The target is small ribosomal subunit protein uS17 from Chloroflexota.

Target sequence: MARKRRIGTVLSDINNKTIIVGVDWTQRDPVYGKSKKRITRFSASDINNSAKTGDRVIIEESKPISKTKKWRLIEIVEKSINYNMLDLPEDSD

Starting minibinder: GPNFPVDEVNENNPEEAYRRYSEFLDEIRRYARTGPSLAELRILLRALVQILQRTDERDALFDRAVDLYLAVRRQIKALEARLAAENQ

Modelled complex:
């Protein structure tokens, strides 16, 4: 079976070496005229504690390390530009 | 090499943008061994992120885009390290 990959946003980084990633999808709009957007939460291993809440990340399905962690962080594609840029010290130095 | 169409992406027509990025991914795979500049690689990386965000993860293009993104990211890191070493 091919390993699945997802792109999503880190929703939580409070646990050591573990992140919660929200993966959006949009159901195709049926003739009824309503689109439904769903967020699925995935628990993923982040061994280096590299990701922070708000980051865009790619996670990959891996062999289960534990019963609840079947995913692992493989790449941070974007740091949260909004809060990272807003957190810049304007008067550093 | 072919022109890099990132700035021409039609955000109002996601199906057309998807097609252009898919064709561009095919070109990138053929071009990978020519060694584009660091600036071109970073622009390509941003374009791949857009494709990943607009592509259903169950689509075969999504997996191919992830593979190419990781390859480009690795190439960027190698080039940055080489340039840093040359800076003496």
């Amino acid at each position: 079976m091919a390993r699945k990959r997802r792109i999503g946003t880190v929703l939580s980084d409070i646990n050591n070496k573990t992140i919660i990633v929200g993966v959006d999808w949009t159901q195709r709009d049926p003739v009824y005229g309503k689109s439904k957007k769903r967020i699925t939460r995935f628990s993923a291993s982040d061994i280096n504690n590299s990701a922070k809440t708000g980051d865009r990340v790619i996670i990959e399905e891996s062999k289960p390390i534990s019963k609840t962690k079947k995913w692992r962080l493989i790449e941070i594609v974007e740091k949260s530009i909004n809060y990272n840029m807003l957190d810049l010290p304007e008067d550093s130095d | 090499g072919p022109n890099f169409p990132v700035d021409e992406v039609n955000e109002n027509n996601p199906e057309e943008a998807y097609r252009r990025y898919s064709e561009f991914l095919d070109e990138i795979r053929r071009y990978a061994r020519t060694g584009p500049s660091l600036a071109e690689l970073r622009i390509l990386l941003r374009a791949l992120v857009q494709i990943l965000q607009r592509t259903d993860e169950r689509d075969a293009l999504f997996d191919r885009a992830v593979d190419l993104y990781l390859a480009v990211r690795r190439q960027i890191k190698a080039l940055e390290a080489r340039l840093a070493a040359e800076n003496q």

All structures and binding effects described here are model predictions, not experimental measurements.

## Variant 1: Y69H

With Y69H in place, predicted binding was weaker than for the starting design. The tyrosine, on binder helix 3, had rested against target E75 and V77. The smaller, more polar histidine may cover that patch less well, though the variant could not be placed reliably. The starting design remained the incumbent.

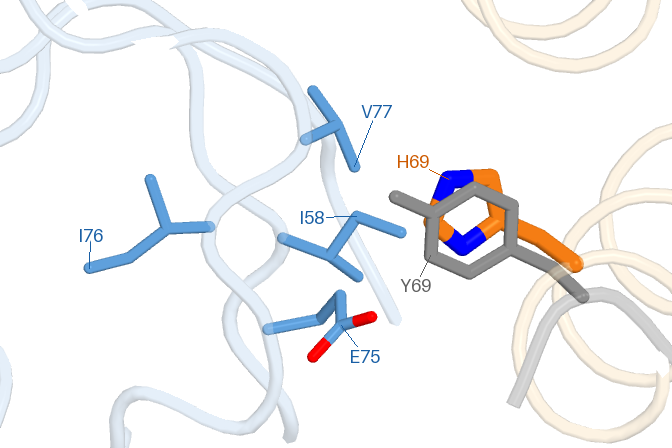
Y69H, with the old side chain in gray, the new one in orange, and target I58, E75, I76 and V77 in blue. These views use one predicted model apiece and draw its polar contacts as dashes; the text goes by what most predictions agree on, which may be fewer bonds.

## Variant 2: D63T and Y69Q

In the D63T/Y69Q variant, the binder's modelled hold on the target was weaker. On helix 3, D63 had only grazed target R5, so I suspect the loss of the Y69 ring, particularly after Y69H. No dependable pose emerged to separate the two changes.

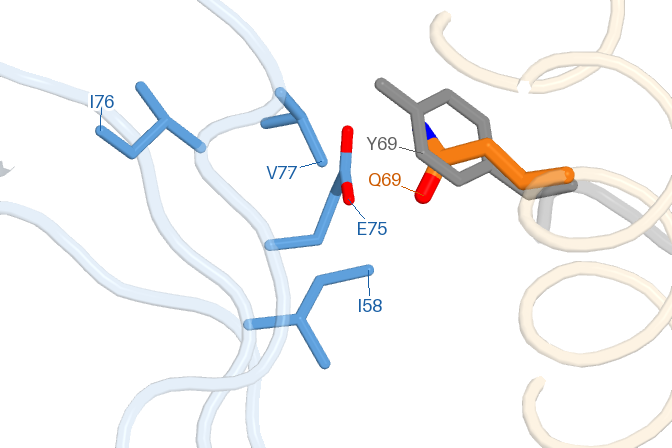
Y69Q, overlaid on the incumbent's pose, near target I58, E75 and V77.

## Variant 3: E57W

Variant E57W brought a predicted gain in affinity and became the incumbent. In the loop between binder helices 2 and 3, the glutamate had formed a salt bridge with target R6. Tryptophan gave up that pairing but still lay against R6 and also reached target W25. The broader packing probably outweighed the lost charge.

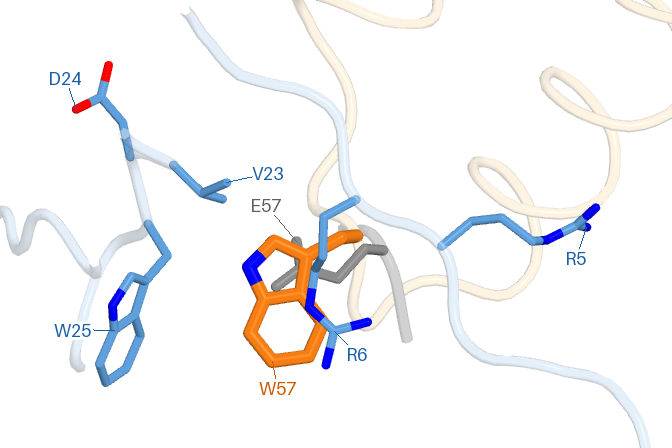
E57W beside target R5, R6 and W25.

## Variant 4: D56Q and I76H

The D56Q/I76H variant's computed affinity rose above the incumbent's, and both changes were kept. Loop residue D56 had made no lasting contact, whereas the longer, neutral glutamine hydrogen-bonded to the backbone of target I7. Position 76, on helix 3, had no consistent partner before or after. That points toward Q56, although it was not tested alone.

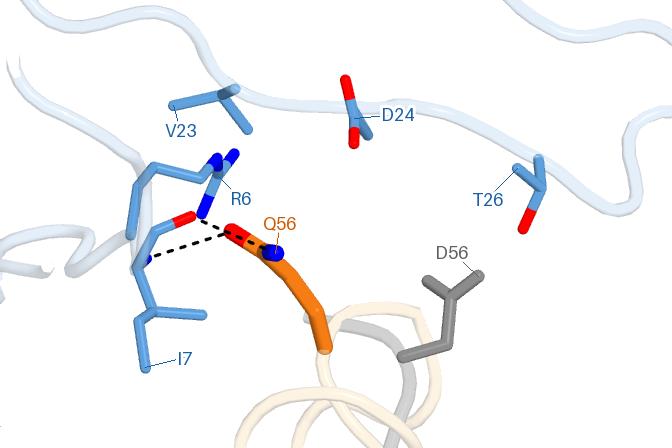
D56Q near target R6, I7, V23 and D24.

## Variant 5: F62Y and D63Y

With F62Y and D63Y on helix 3, predicted binding was far weaker. In the incumbent, F62 lay across target R5, R6 and I7, and D63 now paired with R5. An added hydroxyl at 62 may fit poorly, and tyrosine at 63 cannot form a salt bridge, but the new pose was too uncertain to check either idea.

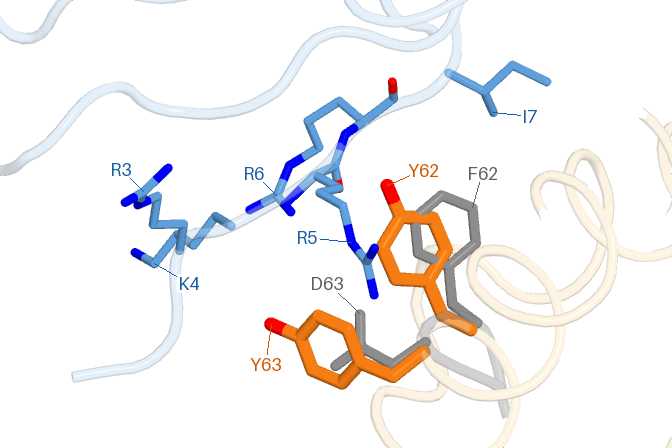
F62Y and D63Y, overlaid on the incumbent's pose, along target R3 to I7.

## Variant 6: Q53E and F62E

In the Q53E/F62E variant, the modelled hold was much weaker. On helix 2, position 53 went from packing against target R56 to pairing with its charge. E62 likewise formed a salt bridge with target R6, but the ring's packing across R5 to I7 was gone. Charge complementarity was apparently a poor substitute.

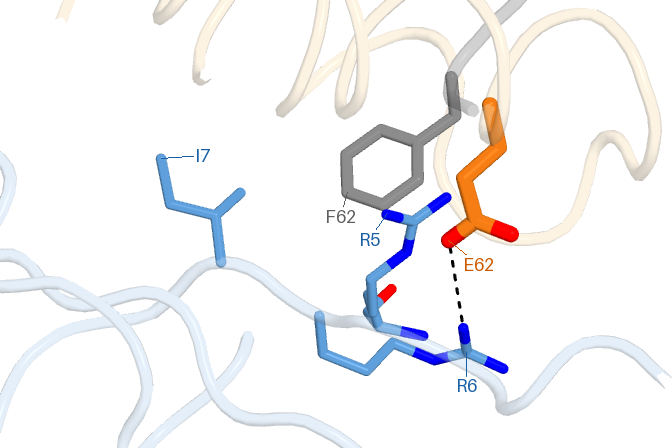
F62E beside target R5, R6 and I7.

## Variant 7: L52Y and F62W

Variant L52Y/F62W showed a large loss in predicted affinity. L52 on helix 2 and F62 on helix 3 had both touched target I7. Enlarging both may have overcrowded that spot, though there was no trustworthy pose to confirm it.

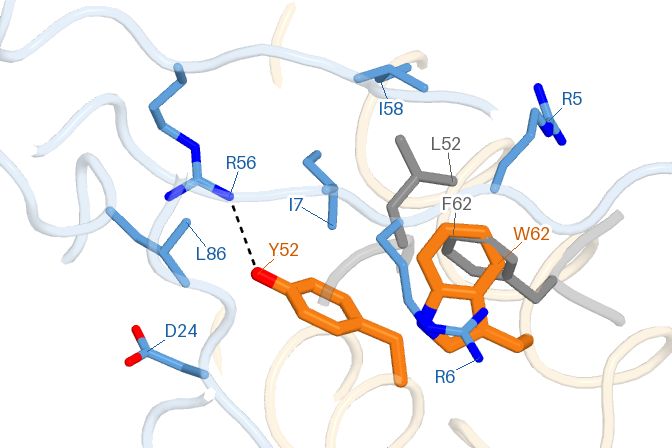
L52Y and F62W with target R5, R6, I7, R56 and I58.

## Variant 8: Q56D and V66D

The Q56D/V66D variant's computed affinity sank far below the incumbent's, and its placement was uncertain. The changes removed the loop glutamine that bonded to target I7 and the helix 3 valine that leaned on target R5. Aspartate might seem a natural partner for arginine, but valine probably suited the aliphatic part of that side chain.

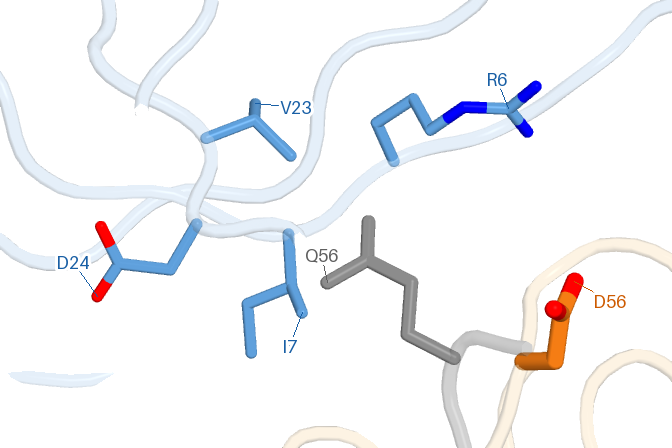
Q56D, overlaid on the incumbent's pose, near target R6, I7, V23 and D24.

## Variant 9: K77R and E80R

With K77R and E80R on helix 3, predicted binding was stronger, and both were carried forward. K77 had only brushed target E75, and E80 had no regular partner. R77 formed salt bridges with target E75 and E90. R80 lay against target E90 and D91, hydrogen-bonded to the E90 backbone, and paired with D91 and D93.

The binder also shifted, bringing R42, L45 and R46 of helix 2 onto target L86 and L88. Added positive charge plausibly helped engage the target's acidic tail.

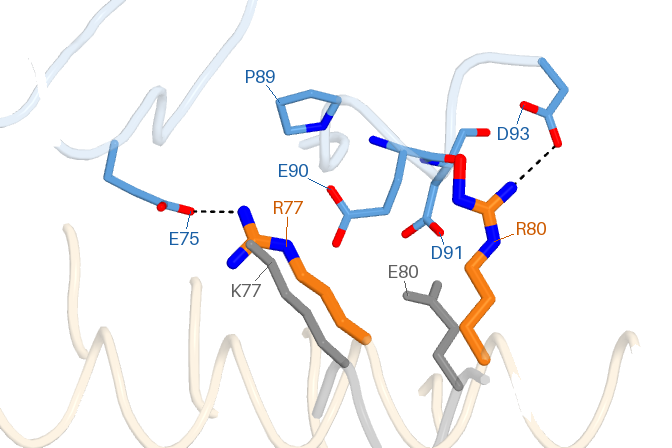
K77R and E80R with target E75, E90, D91 and D93.

## Variant 10: F62D and H76S

In the F62D/H76S variant, the modelled hold was far weaker, with no reliable pose. Binder H76 had by now settled against target L88, so both changes put small polar residues where rings had been packing. Either could have contributed.

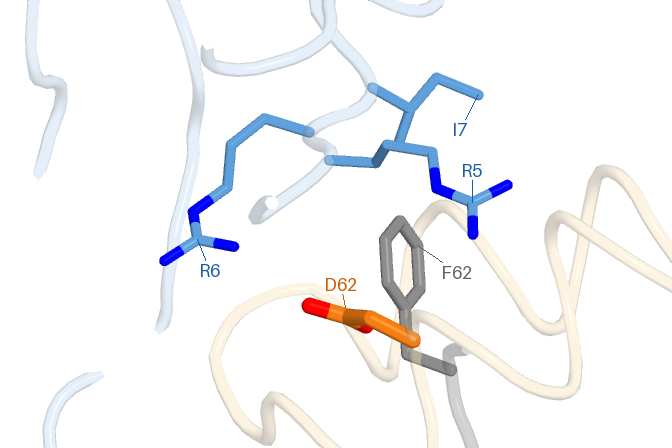
F62D near target R5, R6 and I7.

## Variant 11: L52M and W57E

Variant L52M/W57E gave a predicted gain in affinity and became the incumbent. The flexible methionine kept leucine's contact with target I7 and extended to I58. Position 57, a glutamate again, went from packing against target W25 to skimming W25, T26 and Q27, while binder Y69 lost its contact with target E75. Methionine's reach may have outweighed these losses, but the changes were not separated.

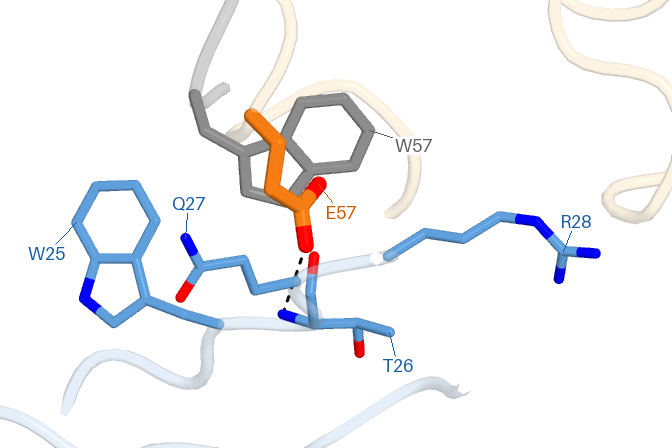
W57E beside target W25, T26, Q27 and R28.

## Variant 12: F62E and R80N

The F62E/R80N variant's expected affinity fell far below the incumbent's. E62 again exchanged aromatic packing for a salt bridge with target R6, and the shorter, neutral N80 kept none of arginine's tail contacts. Elsewhere, binder L45 left target L88, D63 lost a backbone hydrogen bond with target R5, and R73 stopped pairing with target E90. Both ends of the interface seem to have suffered.

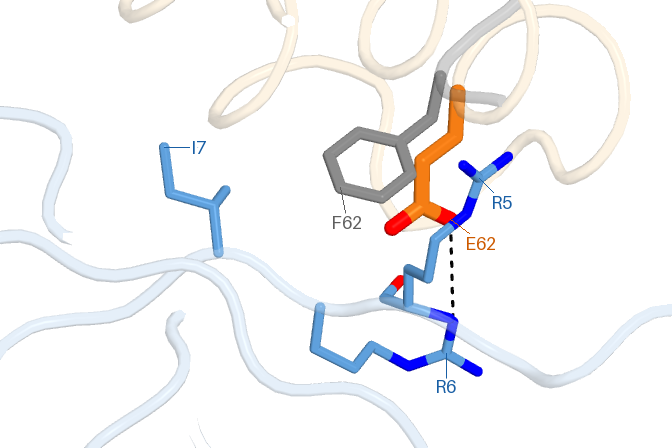
F62E with target R5, R6 and I7.

## Variant 13: N13D and E57D

With the loop changes N13D and E57D, predicted binding was about the same, so the incumbent stayed. Position 13 had no stable target contact either way. D57 gained a salt bridge with target R28, but binder R58 now sat near that same arginine, and repulsion may have cancelled the benefit.

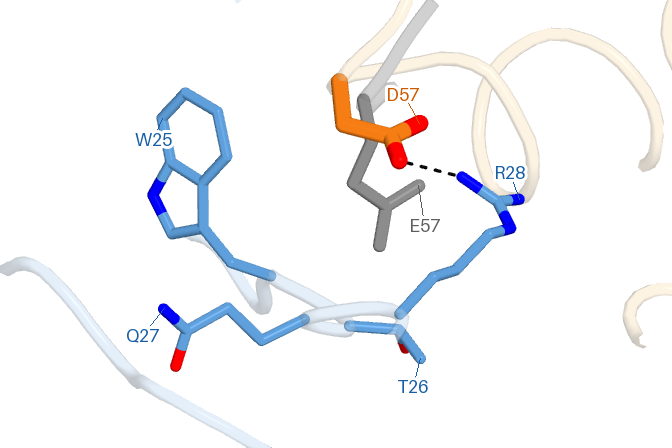
E57D near target W25, T26, Q27 and R28.

## Variant 14: R42L and F62V

In the R42L/F62V variant, the computed hold was much weaker. On helix 2, leucine could replace neither R42's hydrogen bond to the backbone of target L86 nor its salt bridge with D91. V62 reached only R6 of the ring's former partners. The binder moved and found other contacts, including R46 with target E78, but these apparently did not make up for M52, V49 and L45 leaving target I7, V77 and L88, respectively.

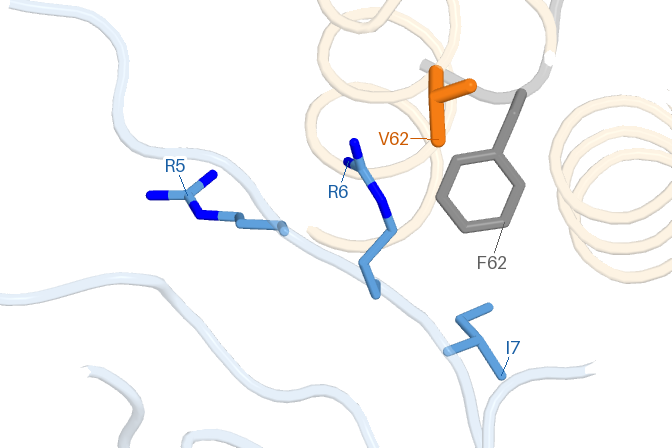
F62V beside target R5, R6 and I7.

## Variant 15: R46I and D67Q

Variant R46I/D67Q produced a large loss in predicted affinity. On helix 2, isoleucine kept arginine's contact with target L86 but not M85. On helix 3, glutamine merely grazed target R5, where aspartate had formed a salt bridge, and binder D63 lost its backbone hydrogen bond with R5. Poorer anchoring of R5, reduced tail packing, or both could be responsible.

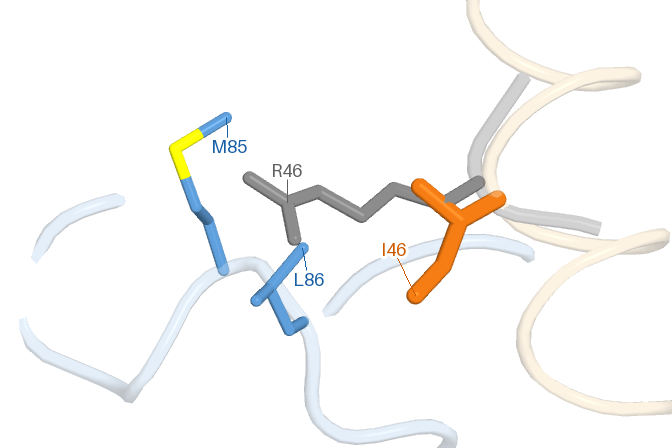
R46I beside target M85 and L86.

## Variant 16: V49K and F62I

The V49K/F62I variant's modelled affinity dropped below the incumbent's. On helix 2, lysine still lay against target V77, as valine had, but I62 made only glancing contact with target R5 and R6. The pose shifted, adding contacts with target R6, V23 and R28 while breaking others with L88, E90 and D91. Hydrophobicity alone was probably not enough at binder position 62.

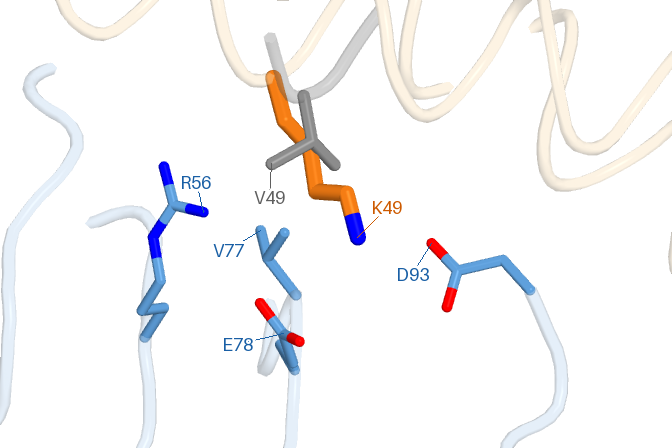
V49K with target R56, V77, E78 and D93.

## What the target wants from a binder

The best design was variant 11, with far stronger predicted binding than the start and a confidently modelled interface. It carried L52M, D56Q, I76H, K77R and E80R, with glutamate restored at 57.

Final sequence: GPNFPVDEVNENNPEEAYRRYSEFLDEIRRYARTGPSLAELRILLRALVQIMQRTQERDALFDRAVDLYLAVRRQHRALRARLAAENQ

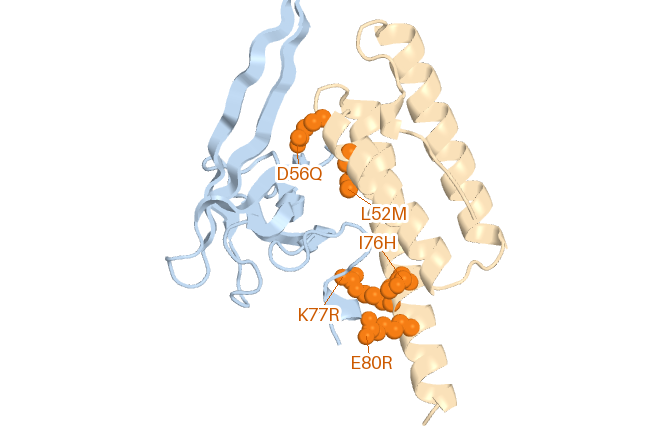
The final complex, with the target in pale blue, the binder in pale orange, and side chains that differ from the start as orange spheres.

The predictions favor phenylalanine at binder position 62, lying across target R5, R6 and I7. Every variant that replaced it fared worse, although each carried a second change. Nearby, they favor methionine at 52 against target I7 and I58, glutamine at 56 for the I7 backbone, and tyrosine at 69 over target I58 and V77. Target R5 appears best served by a nonpolar residue at binder position 66 and acidic ones at 63 and 67.

Toward target E75 and the acidic tail, the predictions favor long, positive side chains, with binder R77 and R80 joining R42 and R73. Binder L45, R46 and H76 supply packing against the tail's M85, L86 and L88. Position 57 appears more tolerant.

The changes to avoid are those that swap out the rings at 62 or 69, strip the acids facing target R5, or shorten the arginines facing the tail. A new salt bridge did not by itself ensure better predicted binding, especially when it came at the expense of packing.